The target is the nitrogen regulatory IIA component of the PTS system from Treponema.

Target sequence: MMFSSLLKPENIILELESSEKDVLFAEMVENIVTTHPSVNRSEALAALTERENKMNTCIKSGIAVPHASCASVTYPVVSIGISRGGIDYEVEGGAAPDSKESLVHLVIMILFEQGNTERHLHILAECAHILQTPAFYQTALTAGSASEIIEKLRRIEEV

Starting binder sequence: FEELEDMVYDEFKKTKLVKSIEVEPPQEAEDEDDEDGDYIILVYFELSIRNGDLLKTKPLRIEIKSSEYDIDEDHEEIVEKVMDEIEQFILSQ

Here is the predicted structure of the unmutated complex.
Amino acid sequence: MMFSSLLKPENIILELESSEKDVLFAEMVENIVTTHPSVNRSEALAALTERENKMNTCIKSGIAVPHASCASVTYPVVSIGISRGGIDYEVEGGAAPDSKESLVHLVIMILFEQGNTERHLHILAECAHILQTPAFYQTALTAGSASEIIEKLRRIEEV
Amino acid sequence: FEELEDMVYDEFKKTKLVKSIEVEPPQEAEDEDDEDGDYIILVYFELSIRNGDLLKTKPLRIEIKSSEYDIDEDHEEIVEKVMDEIEQFILSQ
């Protein structure tokens, strides 16, 4: 399964309005619901918040992958958001609010169907592969269109 | 402990990413500040997959604190914790 197949151009937000994690989740979930109206907004927000509180999803400097499973999701869906100014992601147990190490600039949100651990972990492994590609982060932060990001994803997915 | 190993492994066996699960029993500590009764779950991953490989040489170690989990009553919560740790490990590679 190609990671780019889970992502519609409409679900790429080139400049996030949010600067705090709670607002960020609401912004990106609202975007997902516009293209996937069967997704229950309240359920998705609750699932994302619950998962995030167990273990912060900032997985490397400047990058977060908020993700959760919820019952109203019938097939995995991805949204990508970029914040040039950064989002306070509350990393390292409440580091000072002005810490640059808490700022996230690239957010990949993934909502999963329940009960398919195999697909769930394989999608996360594909996401990790994309994020290991040094140029992807820089491409995302400088992209002028959703197409630039999707083309880069497809190039990475090609062997 | 074999029962816990089996329950955790059953959840992840279909993924073909997890080779095996081991549970190390707790060791008693002499210092009252130490956490007695903690369990270690070791997750061994399959070696490489073509392109985008998870290159694994060491198991993932997950501490299950007895102050946070009842091993007999909290099965679903322990499986969720293992899932969360596996997710983070995968994403951090």
């Amino acid at each position: 399964m190609m990671f780019s197949s889970l992502l519609k151009p409409e679900n790429i937000i080139l400049e996030l309005e949010s600067s705090e994690k709670d607002v960020l989740f609401a912004e990106m979930v609202e975007n997902i619901v516009t293209t996937h109206p069967s997704v229950n907004r309240s359920e998705a927000l609750a699932a994302l918040t619950e998962r995030e509180n167990k273990m912060n999803t900032c997985i490397k400097s400047g990058i977060a992958v908020p993700h959760a499973s919820c019952a109203s999701v019938t097939y995995p869906v991805v949204s990508i958001g970029i914040s040039r100014g950064g989002i306070d992601y509350e990393v390292e147990g409440g580091a000072a609010p002005d810490s640059k190490e808490s700022l996230v600039h690239l957010v990949i949100m993934i909502l999963f169907e329940q009960g398919n651990t195999e697909r769930h972990l394989h999608i996360l492994a594909e996401c990790a592969h994309i994020l290991q590609t040094p140029a992807f982060y820089q491409t995302a932060l400088t992209a002028g269109s959703a197409s630039e990001i999707i083309e880069k994803l497809r190039r990475i997915e090609e062997v | 402990f074999e029962e816990l190993e089996d329950m955790v492994y059953d959840e992840f066996k279909k993924t073909k990413l997890v080779k095996s699960i081991e549970v190390e029993p707790p060791q008693e500590a002499e210092d009252e500040d130490d956490e007695d009764g903690d369990y270690i779950i070791l997750v061994y991953f399959e070696l490489s997959i073509r392109n985008g490989d998870l290159l694994k040489t060491k198991p993932l170690r997950i501490e299950i604190k007895s102050s946070e989990y009842d091993i007999d009553e909290d099965h679903e919560e322990i499986v969720e914790k293992v899932m969360d740790e596996i997710e983070q490990f995968i994403l951090s590679q």

Every structure and binding outcome here is a prediction from modeled complexes, not a measurement.

Q: Binder E87, in the second helix, forms a salt bridge with target R51, hydrogen-bonds to H67 and H120, and rests against L124. If E87->Q were the only difference from the starting design, would binding remain the same?

A: No, it is predicted to decrease. Q87 still meets target L124 but loses the salt bridge and hydrogen bonds, and binder M83 and L91 lose some packing. Glutamine seems to keep the bulk of glutamate without the interactions that compensate for it. The starting design remains the incumbent.

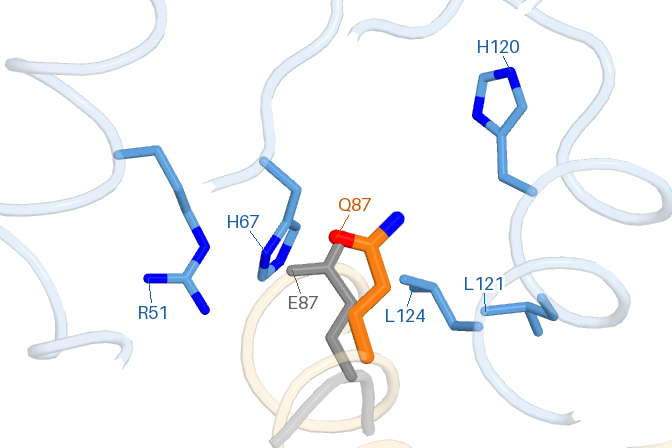
E87->Q beside target R51, H67, H120 and L124, with the old side chain gray, the new one orange and target residues blue. Only one of the repeated predictions is pictured each time, with dashes for its possible hydrogen bonds; the text goes by what most predictions agree on, which may be fewer bonds.

Q: What happens to binding in the E87->A variant, which cuts back the same glutamate facing target R51, H67, H120 and L124?

A: It likely goes up by a large margin, and this variant becomes the incumbent. A87 only grazes target H67 and L124. Backbone hydrogen bonds appear from binder K16 to target E118 and from binder R50 to target Q132, while contacts with target H122 disappear. Since alanine helps where glutamine hurts, small size probably lets the binder settle better against the target.

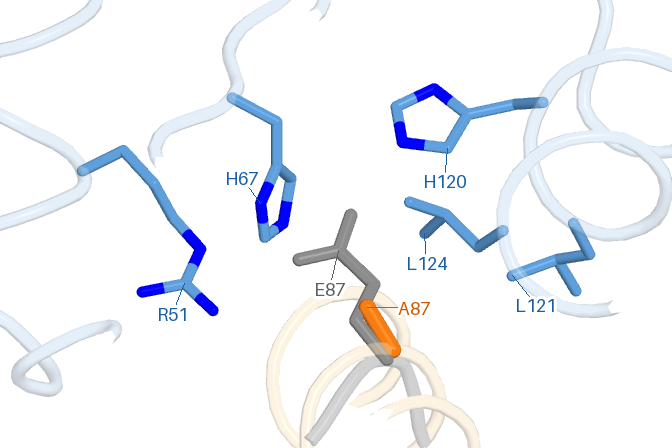
E87->A with target R51, H67, H120, L121 and L124.

Q: Binder M83, in the second helix, lies against target T117, H120 and L121. True or false: would M83->F boost affinity?

A: False; predicted affinity stays about level, and the incumbent stands. The ring also reaches target L124, but binder I90 loses its packing against target L121 and L124. The gain and loss may cancel.

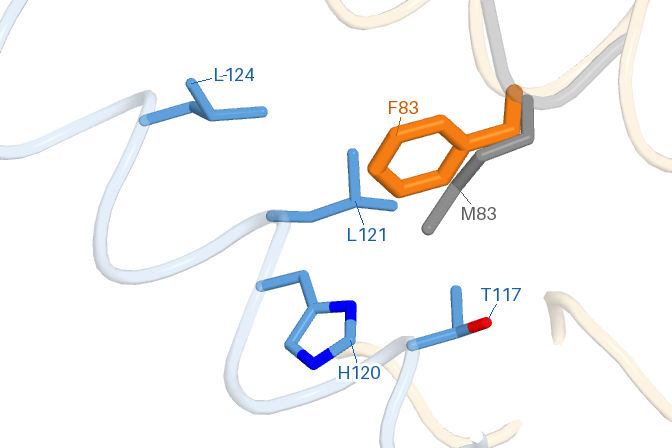
M83->F with target T117, H120, L121 and L124.

Q: Binder loop residue T15 contacts target E118 and L121, binder N51 in the second strand brushes target Q132, and binder D84 in the second helix forms salt bridges with target R51 and K54. Can you tell me if combining T15->V, N51->I and D84->N compromises binding?

A: It doesn't; predicted binding strengthens, and all three replacements enter the incumbent. V15 adds contact with target T117, I51 stays marginal, and N84 trades the salt bridges for a hydrogen bond to target R51. Binder G52 gains a backbone hydrogen bond to target Q132. Valine may suit the nonpolar surface around target L121, but no single replacement can be credited.

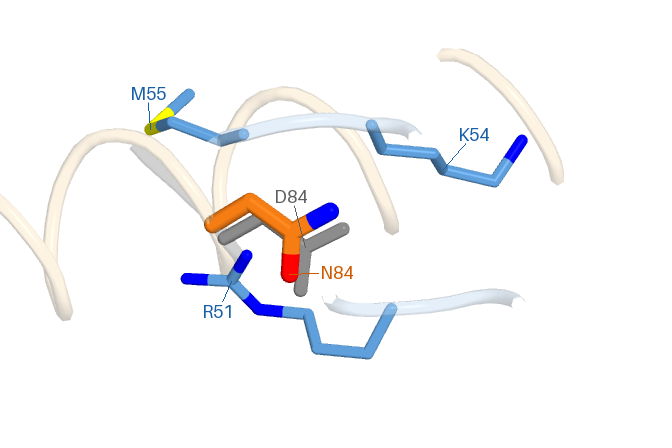
D84->N with target R51, K54 and M55.

Q: Binder L91, near the end of the second helix, nestles among target I59, V65, L124 and C127. Assuming the L91->D variant were built, would it beat the incumbent at binding?

A: Probably not; it is predicted to fall far short and is dropped. The model cannot place this binder reliably, so its contacts are uncertain. The likely cause is the cost of burying a charged carboxylate in a hydrophobic pocket that leucine fills well.

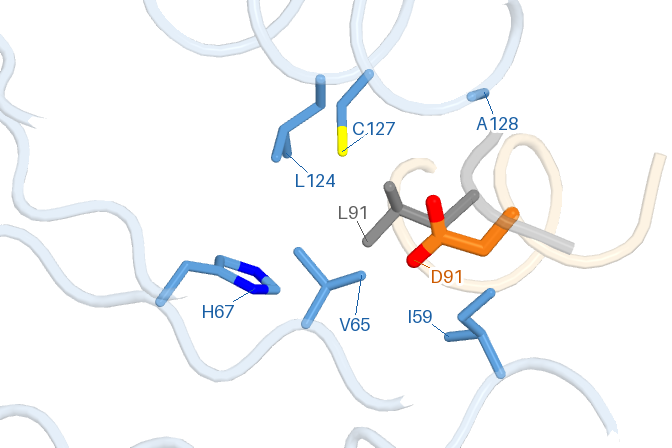
L91->D laid onto the incumbent's pose, with target I59, V65, L124 and C127.

Q: Binder loop residue K14 skims target E118. In the binder's second helix, H75 has no lasting target contact, while M83 meets target T117, H120 and L121. Do K14->N, H75->L and M83->F together make this binder stickier?

A: No, it is modeled as about equally sticky, so the incumbent stays. N14 remains peripheral and L75 finds no partner. F83 again reaches target L124 while binder I90 loses hold of target L121 and L124, suggesting that the two side chains compete for one surface.

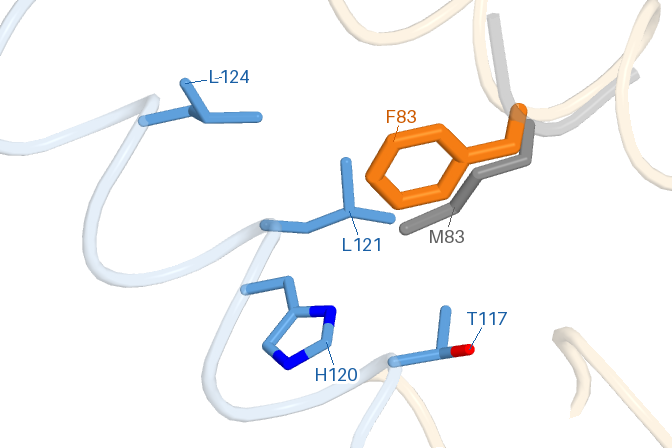
M83->F with target T117, H120, L121 and L124.

Q: Binder V15 sits against target T117, E118 and L121, binder S20 in the first strand has no stable contact, and binder N84 hydrogen-bonds to target R51. If V15->T, S20->N and N84->E were the only differences from the incumbent, would binding remain the same?

A: No, it is predicted to decrease sharply, and the variant is set aside. T15 retains only target E118, N20 stays out of contact, and E84 forms a salt bridge with target K54 but lacks the hydrogen bond to R51. Binder R50 also loses its hydrogen bond to target H129. Restoring threonine at 15 and an acid at 84 may undo the earlier gain, though their effects cannot be separated.

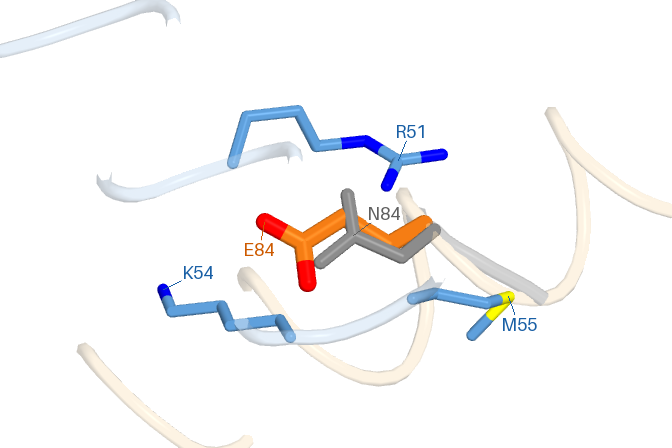
N84->E with target R51, K54 and M55.

Q: Binder S92, at the end of the second helix, lightly touches target I59 and K60. What happens to binding in the S92->R variant?

A: It likely stays put, and serine is retained. R92 leans on target I59 and hydrogen-bonds to the backbone of target C58. At the rim of the interface, these contacts may only repay the cost of ordering a long, well-hydrated side chain.

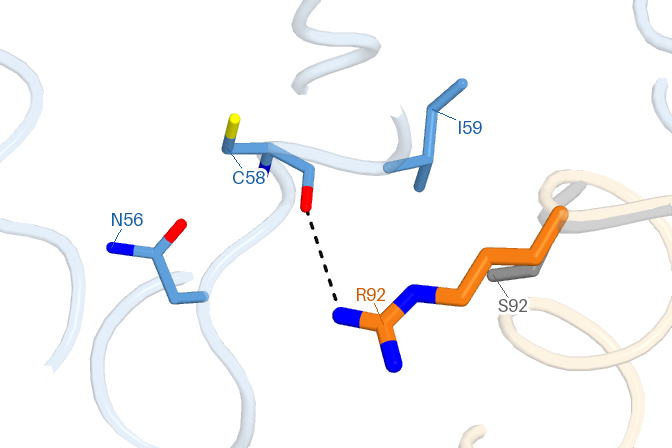
S92->R with target N56, C58 and I59.

Q: The incumbent's M83 still rests on target T117, H120 and L121. True or false: would M83->F alone boost affinity in this background?

A: False; computed affinity stays about level, and methionine is kept. F83 adds target L124, binder N84 reaches target M55, and binder L91 reaches target A128. Once more, binder I90 gives up target L121 and L124, so the ring appears to redistribute packing without improving it.

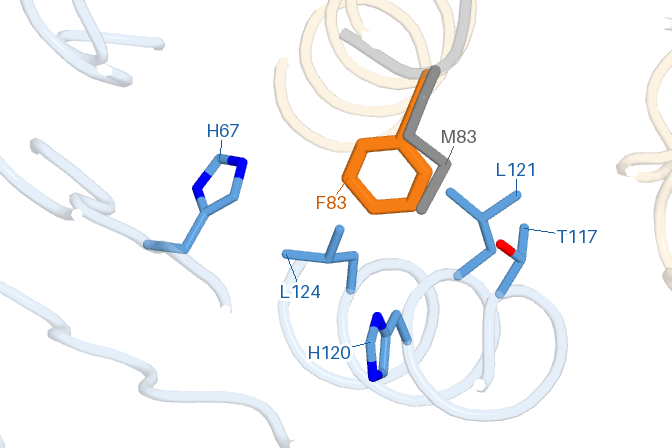
M83->F with target H67, T117, H120, L121 and L124.

Q: Binder D38 lies in a loop and makes no consistent contact with the target. Can you tell me if D38->G compromises binding?

A: No, predicted binding is intact, with no gain to carry forward. G38 does not engage the target either, so the lost charge and added flexibility probably matter little to the interface.

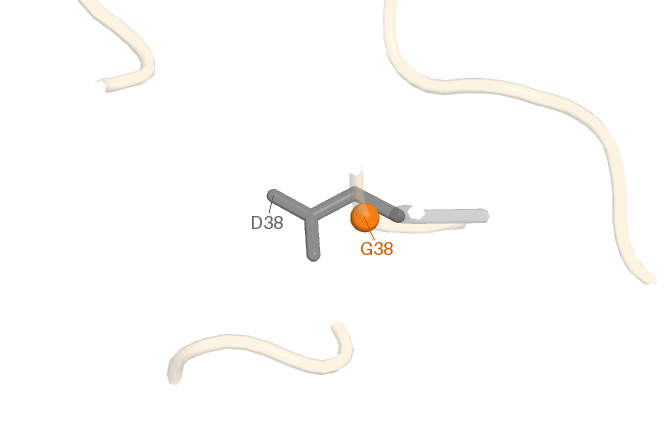
D38->G, with no target residue near enough to draw.

Q: Binder L54, in the third strand, has no regular partner on the target. Assuming the L54->G variant were built, would it beat the incumbent at binding?

A: Probably not; they are predicted to be even, and leucine stays. G54 also remains off the interface, which may explain the tie. Glycine often destabilizes strands, however, and level binding in a model says little about folding stability.

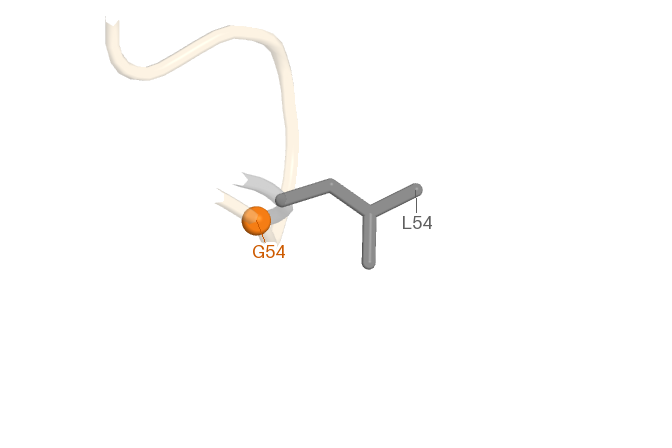
L54->G, with no target residue near enough to draw.

Q: In the binder's second helix, E85 touches target M55, I86 touches target L121, and Q88 lies against target M55 while hydrogen-bonding to target R51 and the N56 backbone. Do E85->F, I86->Y and Q88->L together make this binder stickier?

A: No, it is predicted to be far less sticky, and none is kept. F85 only grazes target M55, Y86 loses target L121, and L88 keeps M55 but cannot form glutamine's hydrogen bonds. Binder E11, F12 and V15 all lose target T117. Lost polar anchoring and ill-fitting rings could each contribute.

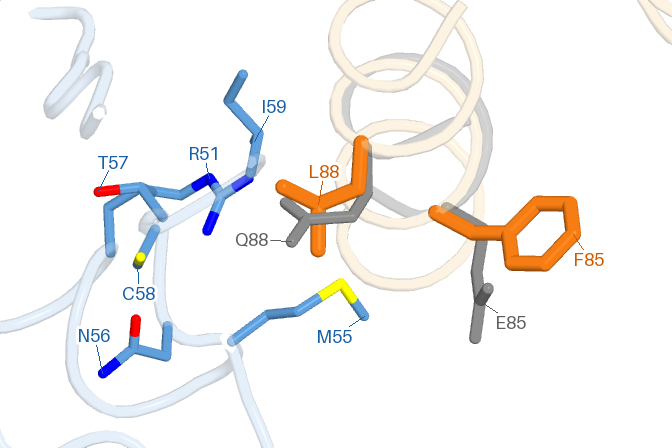
Q88->L and E85->F with target R51, M55, N56 and I59.

Q: Binder V15 contacts target T117, E118 and L121. In the binder's second helix, E80 forms a salt bridge with target K54 near the like-charged target E50, and E85 meets target M55. If V15->I, E80->L and E85->Y were the only differences from the incumbent, would binding remain the same?

A: No, it is expected to decrease, so the incumbent holds. I15 loses target L121, L80 hardly reaches target K54, and Y85 keeps target M55. The hydrogen bond from binder K16 to target E118 also goes. Losing the salt bridge and loop contacts may outweigh any relief from charge repulsion.

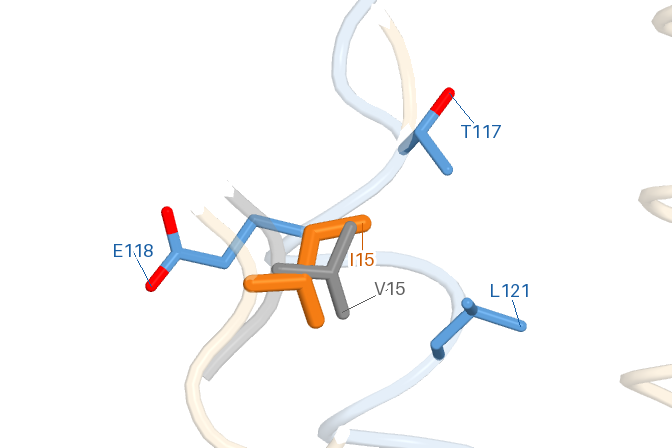
V15->I with target T117, E118 and L121.

Q: Binder F12, in the first helix, covers target T117 and L121. Binder I86 also meets L121, and the binder's terminal Q93 brushes target K60 and Q132. What happens to binding in the variant with F12->L, I86->T and Q93->M?

A: It likely goes down steeply, and the variant is discarded. L12 no longer holds the target, T86 still touches target L121, and M93 hydrogen-bonds through its backbone to target Q132. Binder R50 loses its bonds to target H129 and Q132. Thinner hydrophobic cover around L121 is a plausible cause, though no replacement is tested alone.

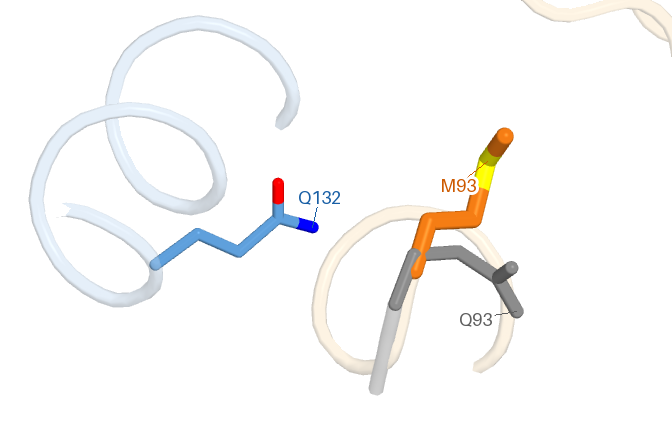
Q93->M with target Q132.

Q: Binder S20, in the first strand, makes no persistent target contact. True or false: would S20->G boost affinity?

A: False; modeled affinity stays about level, and serine remains. G20 is likewise out of contact. Binder R50 loses its hydrogen bond to target H129, which suggests that this bond alone contributes little.

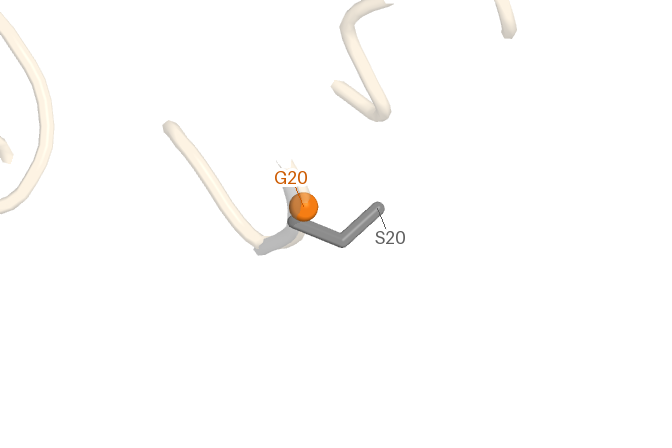
S20->G, with no target residue near enough to draw.

Q: Binder E11, in the first helix, hydrogen-bonds to target T117. Can you tell me if E11->L compromises binding?

A: No, binding is predicted to be intact but no better, so the incumbent keeps E11. Leucine rests against target T117 instead. Threonine offers both a hydroxyl and a methyl group, so nonpolar contact may substitute for the hydrogen bond.

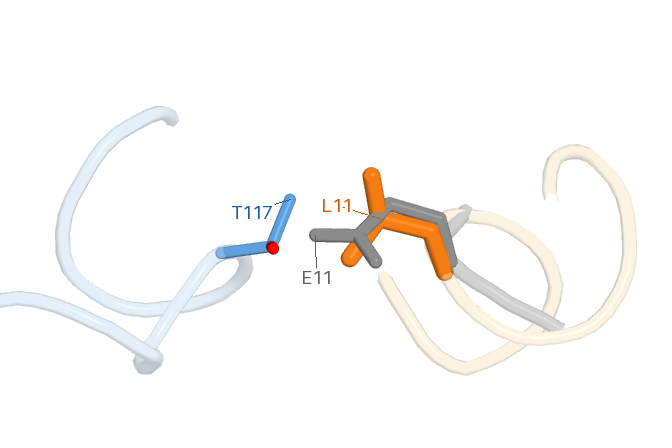
E11->L with target T117.

Q: Binder E11 bonds to target T117, binder V15 lies against target T117, E118 and L121, and binder loop residue G52 makes a backbone hydrogen bond to target Q132. Assuming a variant with E11->T, V15->Y and G52->N were built, would it beat the incumbent?

A: Probably not; its predicted binding falls far short, and it is not adopted. T11 loses target T117, while Y15 and N52 keep their predecessors' partners. Binder F12, K16 and M83 lose interactions with target T117, E118 and H120, respectively. The bulky tyrosine may push its neighbors away, but the other replacements could share the blame.

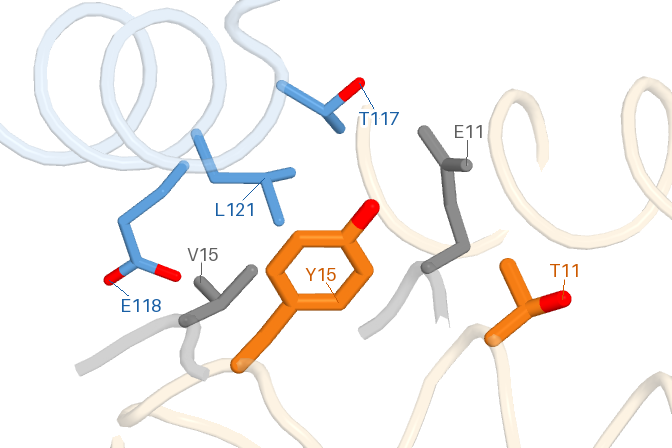
V15->Y and E11->T with target T117, E118 and L121.

The best design overall carries T15->V, N51->I, D84->N and E87->A, and is predicted to bind far better than the start, with a confidently modeled interface.

Final binder sequence: FEELEDMVYDEFKKVKLVKSIEVEPPQEAEDEDDEDGDYIILVYFELSIRIGDLLKTKPLRIEIKSSEYDIDEDHEEIVEKVMNEIAQFILSQ

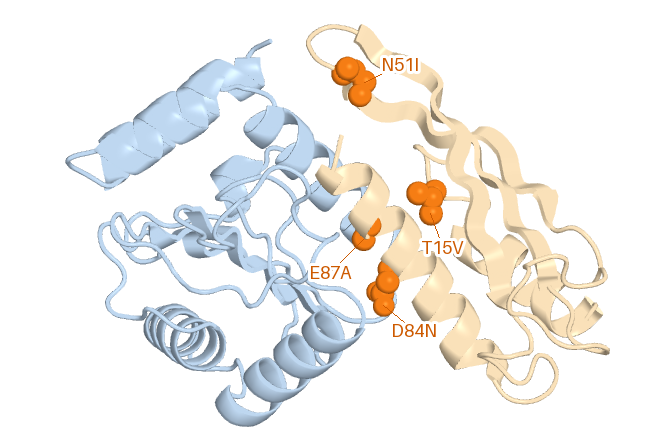
The final complex, with the target pale blue, the binder pale orange and side chains that differ from the start as orange spheres.

Q: What does this target want from a binder?

A: The predictions favor well-fitted hydrophobic side chains along the target helix bearing T117, L121 and L124. Binder F12, V15, L17, M83, I86 and I90 cover that surface, and L91 fills the pocket of target I59, V65, L124 and C127. The clearest single gain comes from alanine at binder position 87, opposite target H67, even at the cost of a salt bridge.

Around this core, the favored design places neutral amides, N84 and Q88, against target R51 and an acid, E80, against target K54, with backbone hydrogen bonds to target E118 and Q132. These side-chain preferences, like those at 12, 15 and 86, rest on combined replacements and are less certain. Binder position 11 accepts leucine, 83 phenylalanine and 92 arginine, without predicted benefit.

The predictions argue against aspartate at 91 and glutamine at 87. More tentatively, they disfavor enlarging V15, shrinking F12, changing I86 to tyrosine or threonine, and exchanging the polar contacts of E80 and Q88 for leucine.